# Nanobody substitutions against ribosomal protein L38e

The target is large subunit ribosomal protein L38e from Pentapetalae.

Target sequence: MVCAENFCSNSCCVLLCNLQPKQIHEIKDFLLTARRPDATSVRIKKSKDVVKFKVRCSKYLYTLCVFDLQKADKLKQPLPPGLSVQDL

Starting nanobody, numbered sequentially along the chain: EVQLVESGGGLVQAGGSLGLSCSASGLTDEVLMSGWYRQAPGKQREFVARIVLDRDTDYADTVKGRFTISRDNAKNTVYLQMNSLKPEDTAVYYCSSLTLDDPTYWGQGTLVTVSS

Predicted starting complex, target first:
Amino acid sequence: MVCAENFCSNSCCVLLCNLQPKQIHEIKDFLLTARRPDATSVRIKKSKDVVKFKVRCSKYLYTLCVFDLQKADKLKQPLPPGLSVQDL
Amino acid sequence: EVQLVESGGGLVQAGGSLGLSCSASGLTDEVLMSGWYRQAPGKQREFVARIVLDRDTDYADTVKGRFTISRDNAKNTVYLQMNSLKPEDTAVYYCSSLTLDDPTYWGQGTLVTVSS
Repeated sequence: MVCAENFCSNSCCVLLCNLQPKQIHEIKDFLLTARRPDATSVRIKKSKDVVKFKVRCSKYLYTLCVFDLQKADKLKQPLPPGLSVQDL
Repeated sequence: EVQLVESGGGLVQAGGSLGLSCSASGLTDEVLMSGWYRQAPGKQREFVARIVLDRDTDYADTVKGRFTISRDNAKNTVYLQMNSLKPEDTAVYYCSSLTLDDPTYWGQGTLVTVSS
């Protein structure tokens, strides 16, 4: 109820909702999300054992975790050409 | 065993049209993306068109407005309708299917020759 208890909560709540990560569990859902009209960028962060794909949409930041580096490289191929891709 | 078979290639005059098809068999996982690529003699293989999740399409700038990709899920077949063909479109056309769990597969190619 953090957003409800703060008078700036509507602005904070909107910011928190817009900044709150949403976990994507299915590859198909990730690809659909990345092709939404409100998707603006994908950030790809590689760690030792996981690659995270973070899709910025207007309301949420959607995150897909991929634990196979070869599968993660494959997922770059179907991304829409107009989407900004930041490979970290 | 996965097999991709391209067909529909041939000789056509400039300004003409040609439809290619690629049938897939033996796939063990859901197809995320199907695509068409082409390779002219002495050149690197280049992207032509792709269809993602059987709905979203992307095209190379050189073929936009002239080529249309589509897919029939029931037949595991992807199509490339090529209109307003130019001599620059002459190449061996290859199809490919992307899944997460299978290796990248390519067909044997079908030759398209566009004469002026």

Every structure and binding effect described here comes from computer prediction rather than measurement.

## Trial 1

Binder R50 in CDR2 hydrogen-bonds to the backbone of target Q77 and L79, despite lying near the like-charged target R35. Binder D58 forms a salt bridge with R35 and rests against target P81. What does R50M+D58E do?

Prediction: The pair is predicted to diminish binding. E58 keeps both contacts, but M50 only grazes Q77. Methionine's side chain cannot donate hydrogen bonds, a loss that may outweigh any relief from charge repulsion, though neither substitution is tested alone.

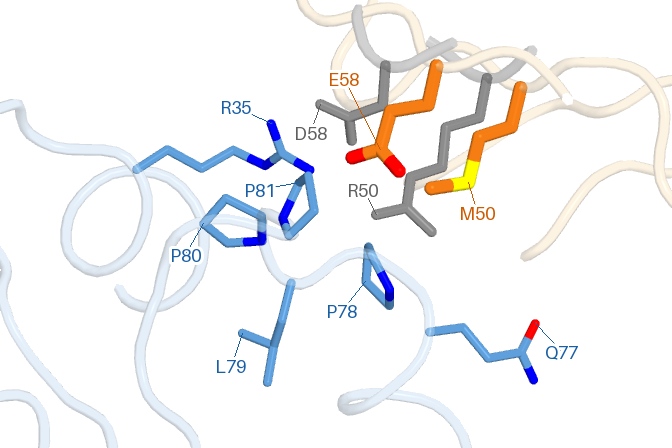
R50M+D58E near target R35, Q77 and L79, with old side chains gray, new ones orange and target residues blue. The close-ups each come from a single predicted structure, whose polar contacts are dashed; the text goes by what most predictions agree on, which may be fewer bonds.

## Trial 2

Binder D56 in CDR2 lies against target R35. How does D56E compare with the starting design?

Prediction: It is predicted to be tolerated, with little change. E56 makes the same contact, suggesting that either acidic side chain suits this positive neighbor. The starting design remains the running best.

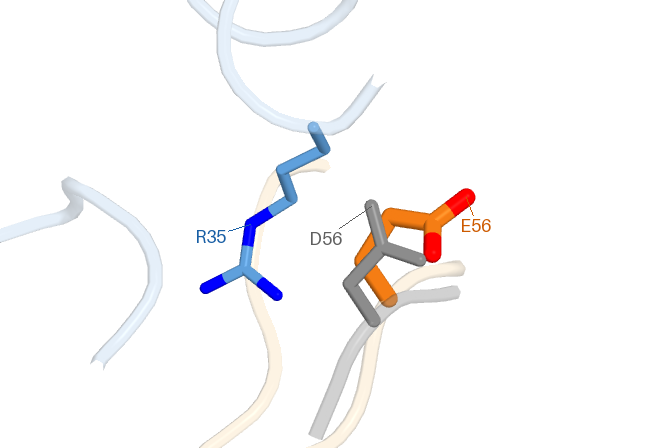
D56E beside target R35.

## Trial 3

Binder L53 in CDR2 contacts target K28, L31 and L32. In CDR3, L98 meets target K74, Q77 and P78, while L100 touches I27, K71 and L75 and hydrogen-bonds to K74 through the backbone. What follows from L53F+L98F+L100Y?

Prediction: This design is predicted to bind worse. Its placement on the target is uncertain, so the contacts cannot show which larger ring, if any one, is responsible.

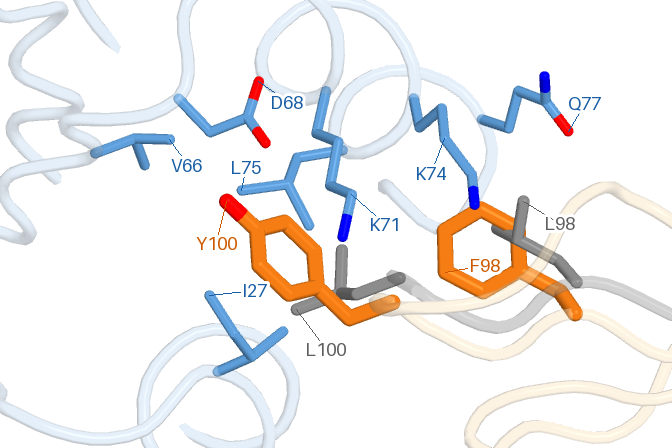
L100Y and L98F among target I27, K71, K74, L75 and Q77.

## Trial 4

Binder R55 in CDR2 leans on target L32. What is the effect of R55G?

Prediction: The substitution is computed to be unfavorable, and no reliable pose emerges. Glycine removes the side chain and frees the backbone, which may loosen the CDR2 turn.

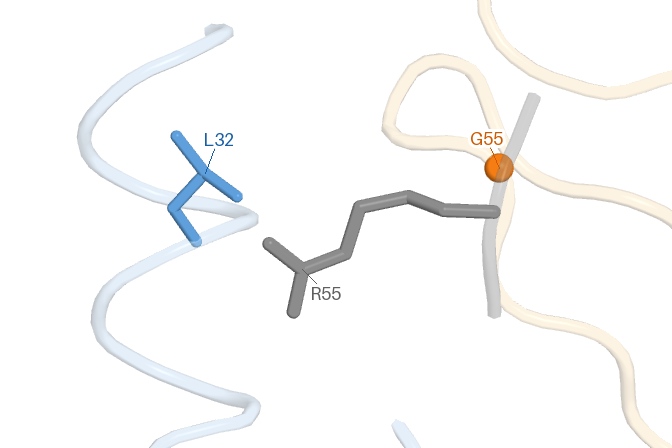
R55G next to target L32.

## Trial 5

Binder D102 in CDR3 has a backbone hydrogen bond with target K74. Does D102S matter?

Prediction: It is predicted to be tolerated, leaving binding about the same. S102 preserves the bond, which evidently needs no acidic side chain, while binder L32 loses touch with target L31. The running best is unchanged.

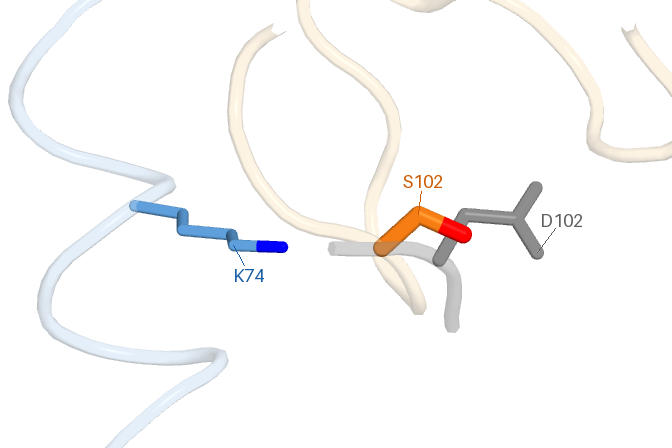
D102S beside target K74.

## Trial 6

Binder L100 sits against target I27, K71 and L75, and both it and D102 make backbone hydrogen bonds with K74. How does L100Y+D102S fare?

Prediction: The pair is predicted to boost binding and becomes the running best. All these contacts persist, and Y100 also reaches target V66. Since D102S alone changes little, the tyrosine probably supplies the gain by covering more of this largely nonpolar patch.

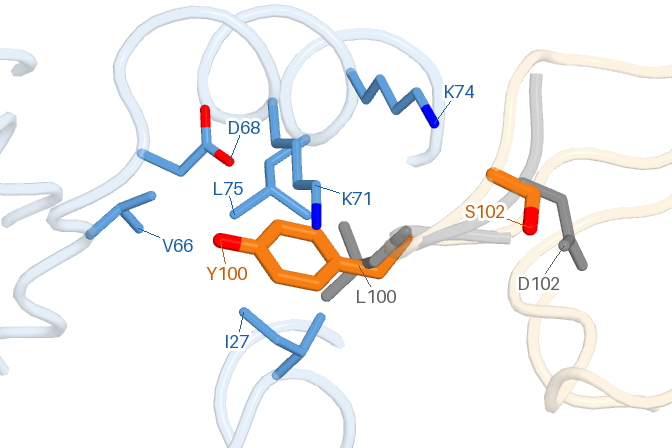
L100Y+D102S with target I27, V66, K71, K74 and L75.

## Trial 7

Binder R50 bonds to the backbone of target Q77 and L79, D58 pairs with R35, and Y100 covers I27, V66, K71 and L75. What happens with R50G+D58F+Y100I?

Prediction: The combination is predicted to be severely damaging, and its binding mode is unresolved. It removes hydrogen-bond donors, a salt-bridging charge and an aromatic ring at once, and any of these losses could contribute.

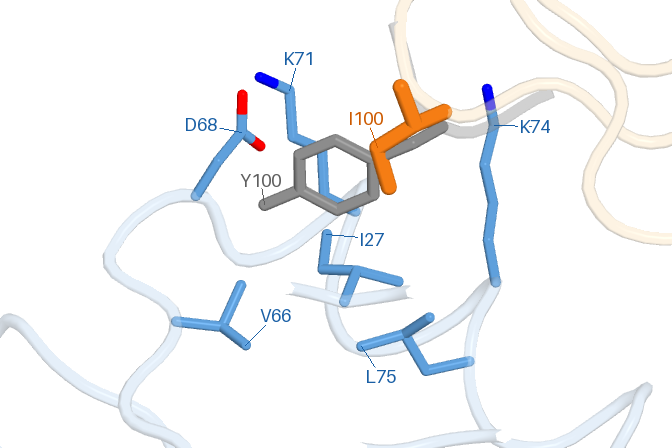
Y100I facing target I27, V66, K71 and L75.

## Trial 8

Binder L98 nestles against target K74, Q77 and P78. What does L98F do by itself?

Prediction: It is predicted to be advantageous and joins L100Y+D102S in the running best. F98 keeps the same partners, and its flat ring may fit better against the proline and the neighboring side-chain carbons.

Elsewhere, binder R50 gains contact with P78, and D101 adds a backbone hydrogen bond with target K71. Binder L32 lets go of target I27, and V52 of P78.

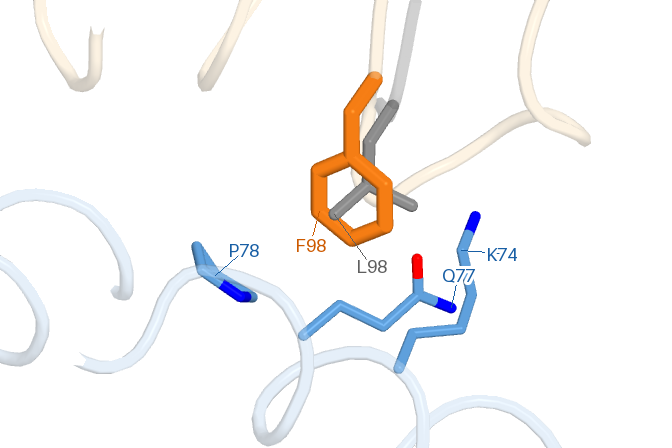
L98F against target K74, Q77 and P78.

## Trial 9

In CDR2, binder V52 touches target R35 and R55 touches target L32. In CDR3, D101 holds target K71 by a salt bridge and a backbone hydrogen bond. What comes of V52L+R55G+D101E?

Prediction: The design is predicted to bind much worse. L52 and E101 retain their partners, and binder D56 gains a salt bridge with R35. However, G55 makes no lasting contact, and binder L53 leaves target L31 and L32. Weaker packing on these leucines may explain the decline.

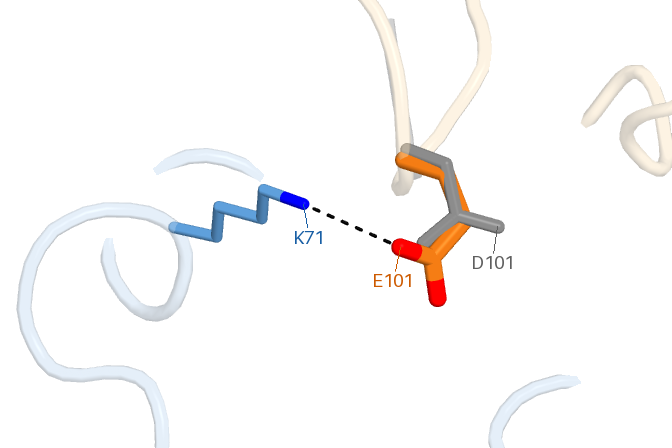
D101E beside target K71.

## Trial 10

Binder V52 rests on target R35. How does V52L perform alone?

Prediction: It is computed to be unfavorable. L52 keeps R35 and reaches target L31, but binder L53 loses L31, and D101 loses its backbone bond with K71. In this version of the loop, the longer side chain may displace its neighbor.

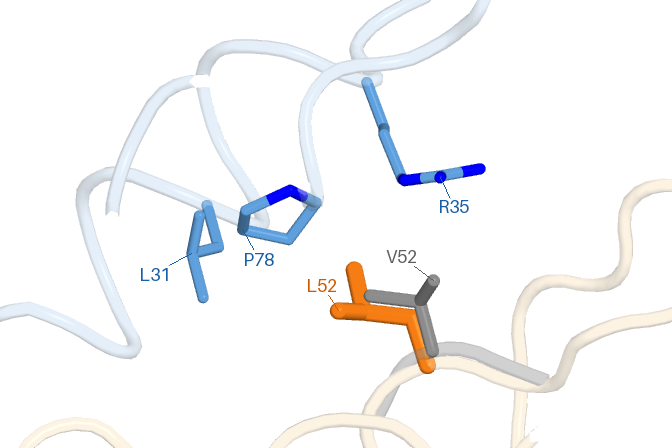
V52L near target L31, R35 and P78.

## Trial 11

Binder V52 contacts target R35, and L53 spans target K28, L31 and L32. What is the result of V52L+L53F?

Prediction: Together they are predicted to diminish binding. Both positions keep their partners, binder L32 gains target K28, and D56 forms a salt bridge with R35. Meanwhile, R55 loses target L32 and D101 its backbone bond with K71. This mixed exchange offers no clear cause.

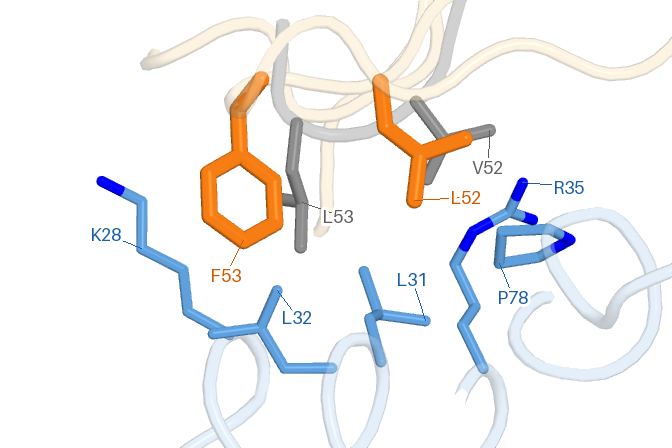
V52L+L53F with target K28, L31, L32 and R35.

## Trial 12

Binder L53 lies across target K28, L31 and L32. What about L53F on its own?

Prediction: The substitution is predicted to be strongly damaging. F53 touches the same residues, so the contacts do not explain the drop. The milder loss in trial 11 suggests that the ring's fit depends on position 52.

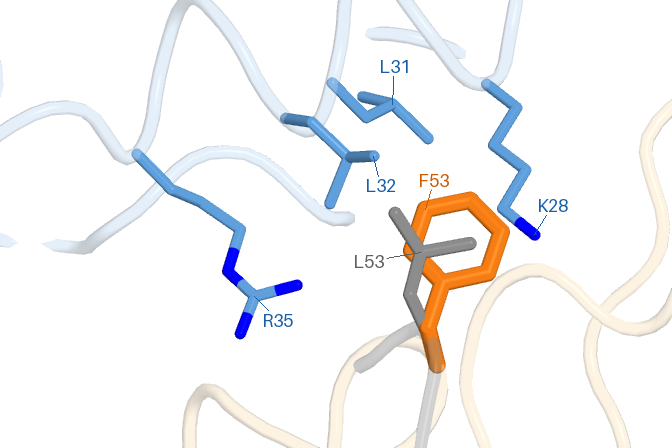
L53F against target K28, L31 and L32.

## Trial 13

Binder L53 meets target K28, L31 and L32, Y100 now contacts I27, K71 and L75, and S102 has a backbone bond with K74. How does L53R+Y100F+S102D compare?

Prediction: It is computed to be highly unfavorable, with no dependable pose. Arginine would bring a positive charge to two leucines and a lysine, a plausible mismatch, but the other substitutions may contribute.

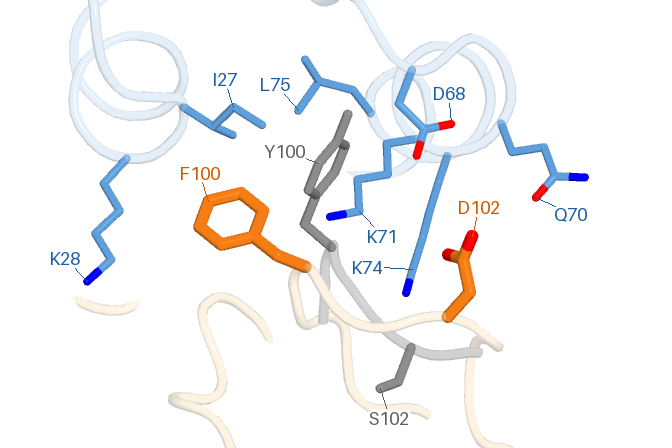
Y100F and S102D near target I27, K71, K74 and L75.

## Trial 14

Binder R50 bonds to the backbone of target Q77 and L79 and touches P78. In CDR3, T99 makes a backbone hydrogen bond with K74. What does R50T+T99W bring?

Prediction: The pair is predicted to diminish binding sharply, and the model cannot place the nanobody with confidence. Threonine is probably too short to replace arginine's bonds, and tryptophan may crowd CDR3. Their effects are not separated.

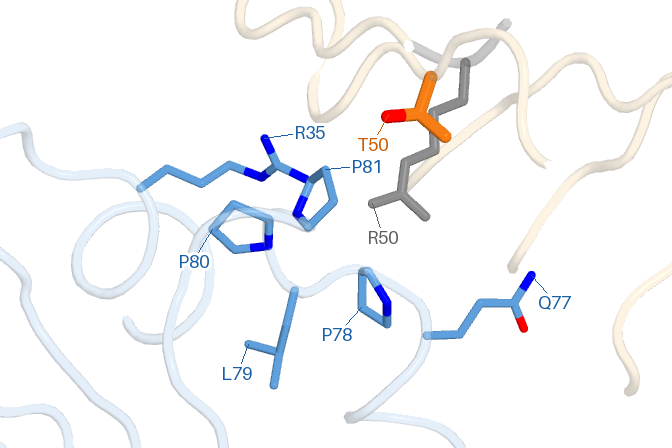
R50T near target R35, Q77, P78 and L79.

## Trial 15

Binder V52 touches target R35, F98 contacts K74, Q77 and P78, and Y100 meets I27, K71 and L75. What is expected of V52F+F98L+Y100L?

Prediction: This variant is predicted to bind far worse, and its orientation is uncertain. Reversing two favorable CDR3 substitutions probably costs packing, while the share of F52 is unknown.

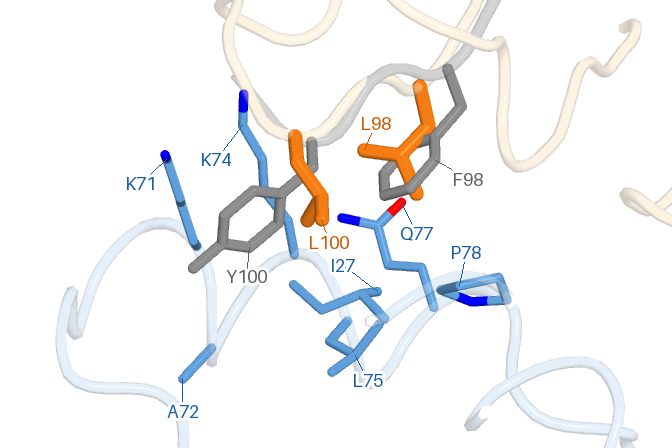
Y100L and F98L among target I27, K71, K74, L75, Q77 and P78.

## Trial 16

Binder L53 contacts target K28, L31 and L32, while its CDR2 neighbor D54 has no consistent partner. What does L53F+D54M do?

Prediction: It is predicted to be very damaging, as L53F is alone. F53 keeps those contacts, and M54 does not settle on the target, so it apparently adds no compensating packing.

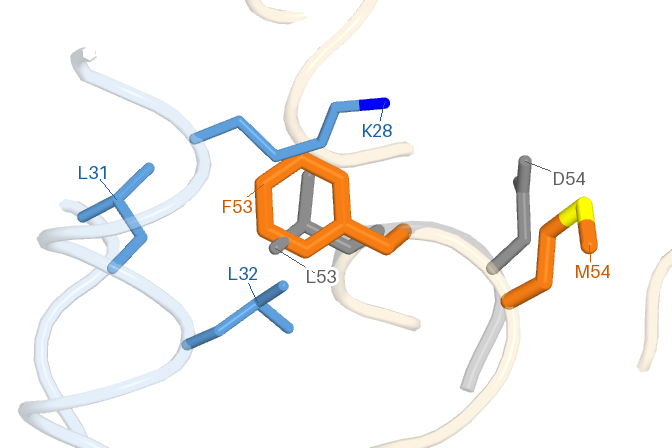
L53F+D54M near target K28, L31 and L32.

## Trial 17

Binder P103 in CDR3 only brushes target K74. What is the effect of P103Y?

Prediction: A large loss of binding is predicted, with no well-defined pose. Proline restricts the backbone, so it may shape CDR3 for its bonds with K74 despite making little contact itself.

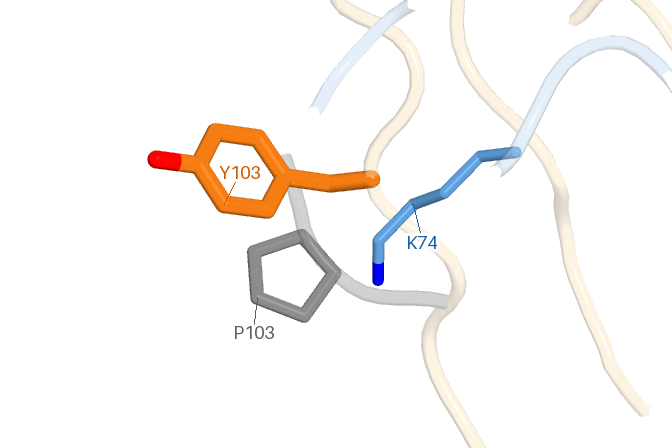
P103Y near target K74.

## Trial 18

Binder V52 touches target R35, L53 covers K28, L31 and L32, and D54 makes no stable contact. How does V52L+L53F+D54M fare?

Prediction: The combination is predicted to bind better and becomes the running best. L52 and F53 keep their partners, and M54 now lies against target L31, L32 and R35. Binder D56 gains a salt bridge with R35, while R55 leaves target L32.

Adding D54M reverses the loss of trial 11, and adding V52L reverses that of trial 16. The substitutions thus appear to cooperate, perhaps because L52 helps turn the flexible, nonpolar methionine toward the target's leucines.

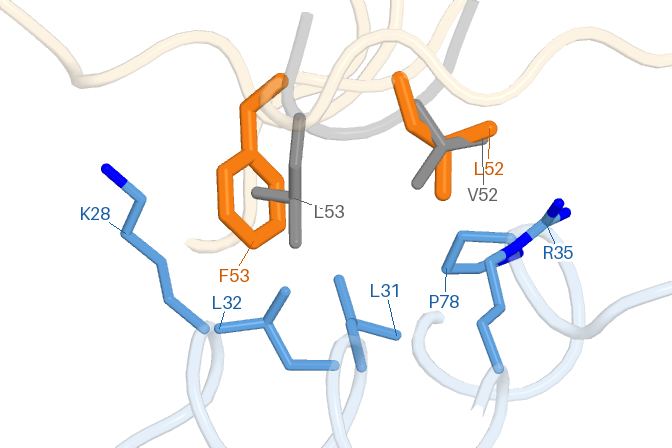
V52L and L53F with target K28, L31, L32 and R35.

## The overall best design

The best design carries V52L+L53F+D54M+L98F+L100Y+D102S. It is predicted to bind far better than the starting nanobody, with a confidently modelled interface.

Final sequence: EVQLVESGGGLVQAGGSLGLSCSASGLTDEVLMSGWYRQAPGKQREFVARILFMRDTDYADTVKGRFTISRDNAKNTVYLQMNSLKPEDTAVYYCSSFTYDSPTYWGQGTLVTVSS

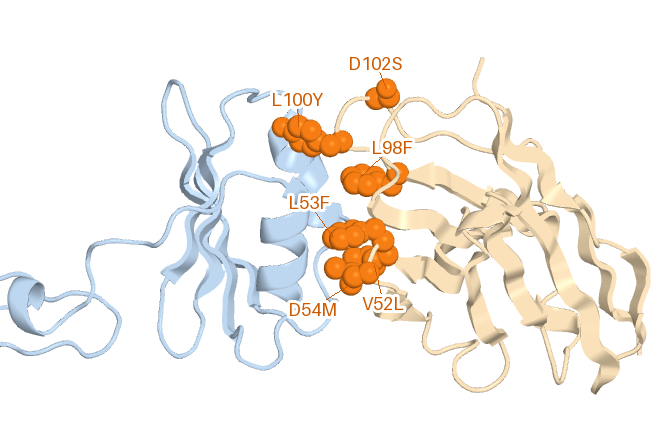
The whole final complex, with the target pale blue, the binder pale orange and side chains that differ from the start as orange spheres.

## What this target wants from a binder

The predictions favor nonpolar packing on two helical patches. In CDR3, aromatic F98 suits target K74, Q77 and P78, and Y100 suits I27, K71 and L75. In CDR2, L52, F53 and M54 are favored as a set, covering target K28, L31, L32 and R35.

Around these patches, acidic binder residues meet positive target residues: E30 with K28, D56 and D58 with R35, and D101 with K71. Binder R50 donates hydrogen bonds to the backbone of Q77 and L79, and every design that replaces it is predicted to bind worse, although each has other substitutions too. Positions 99, 100 and 102 hold K74 through backbone bonds. Position 102 accepts aspartate or serine, and position 56 either acid.

The predictions argue against glycine at 55, tyrosine in place of P103, and V52L or L53F without the rest of their set. In this CDR2 loop, they favor judging neighboring substitutions together.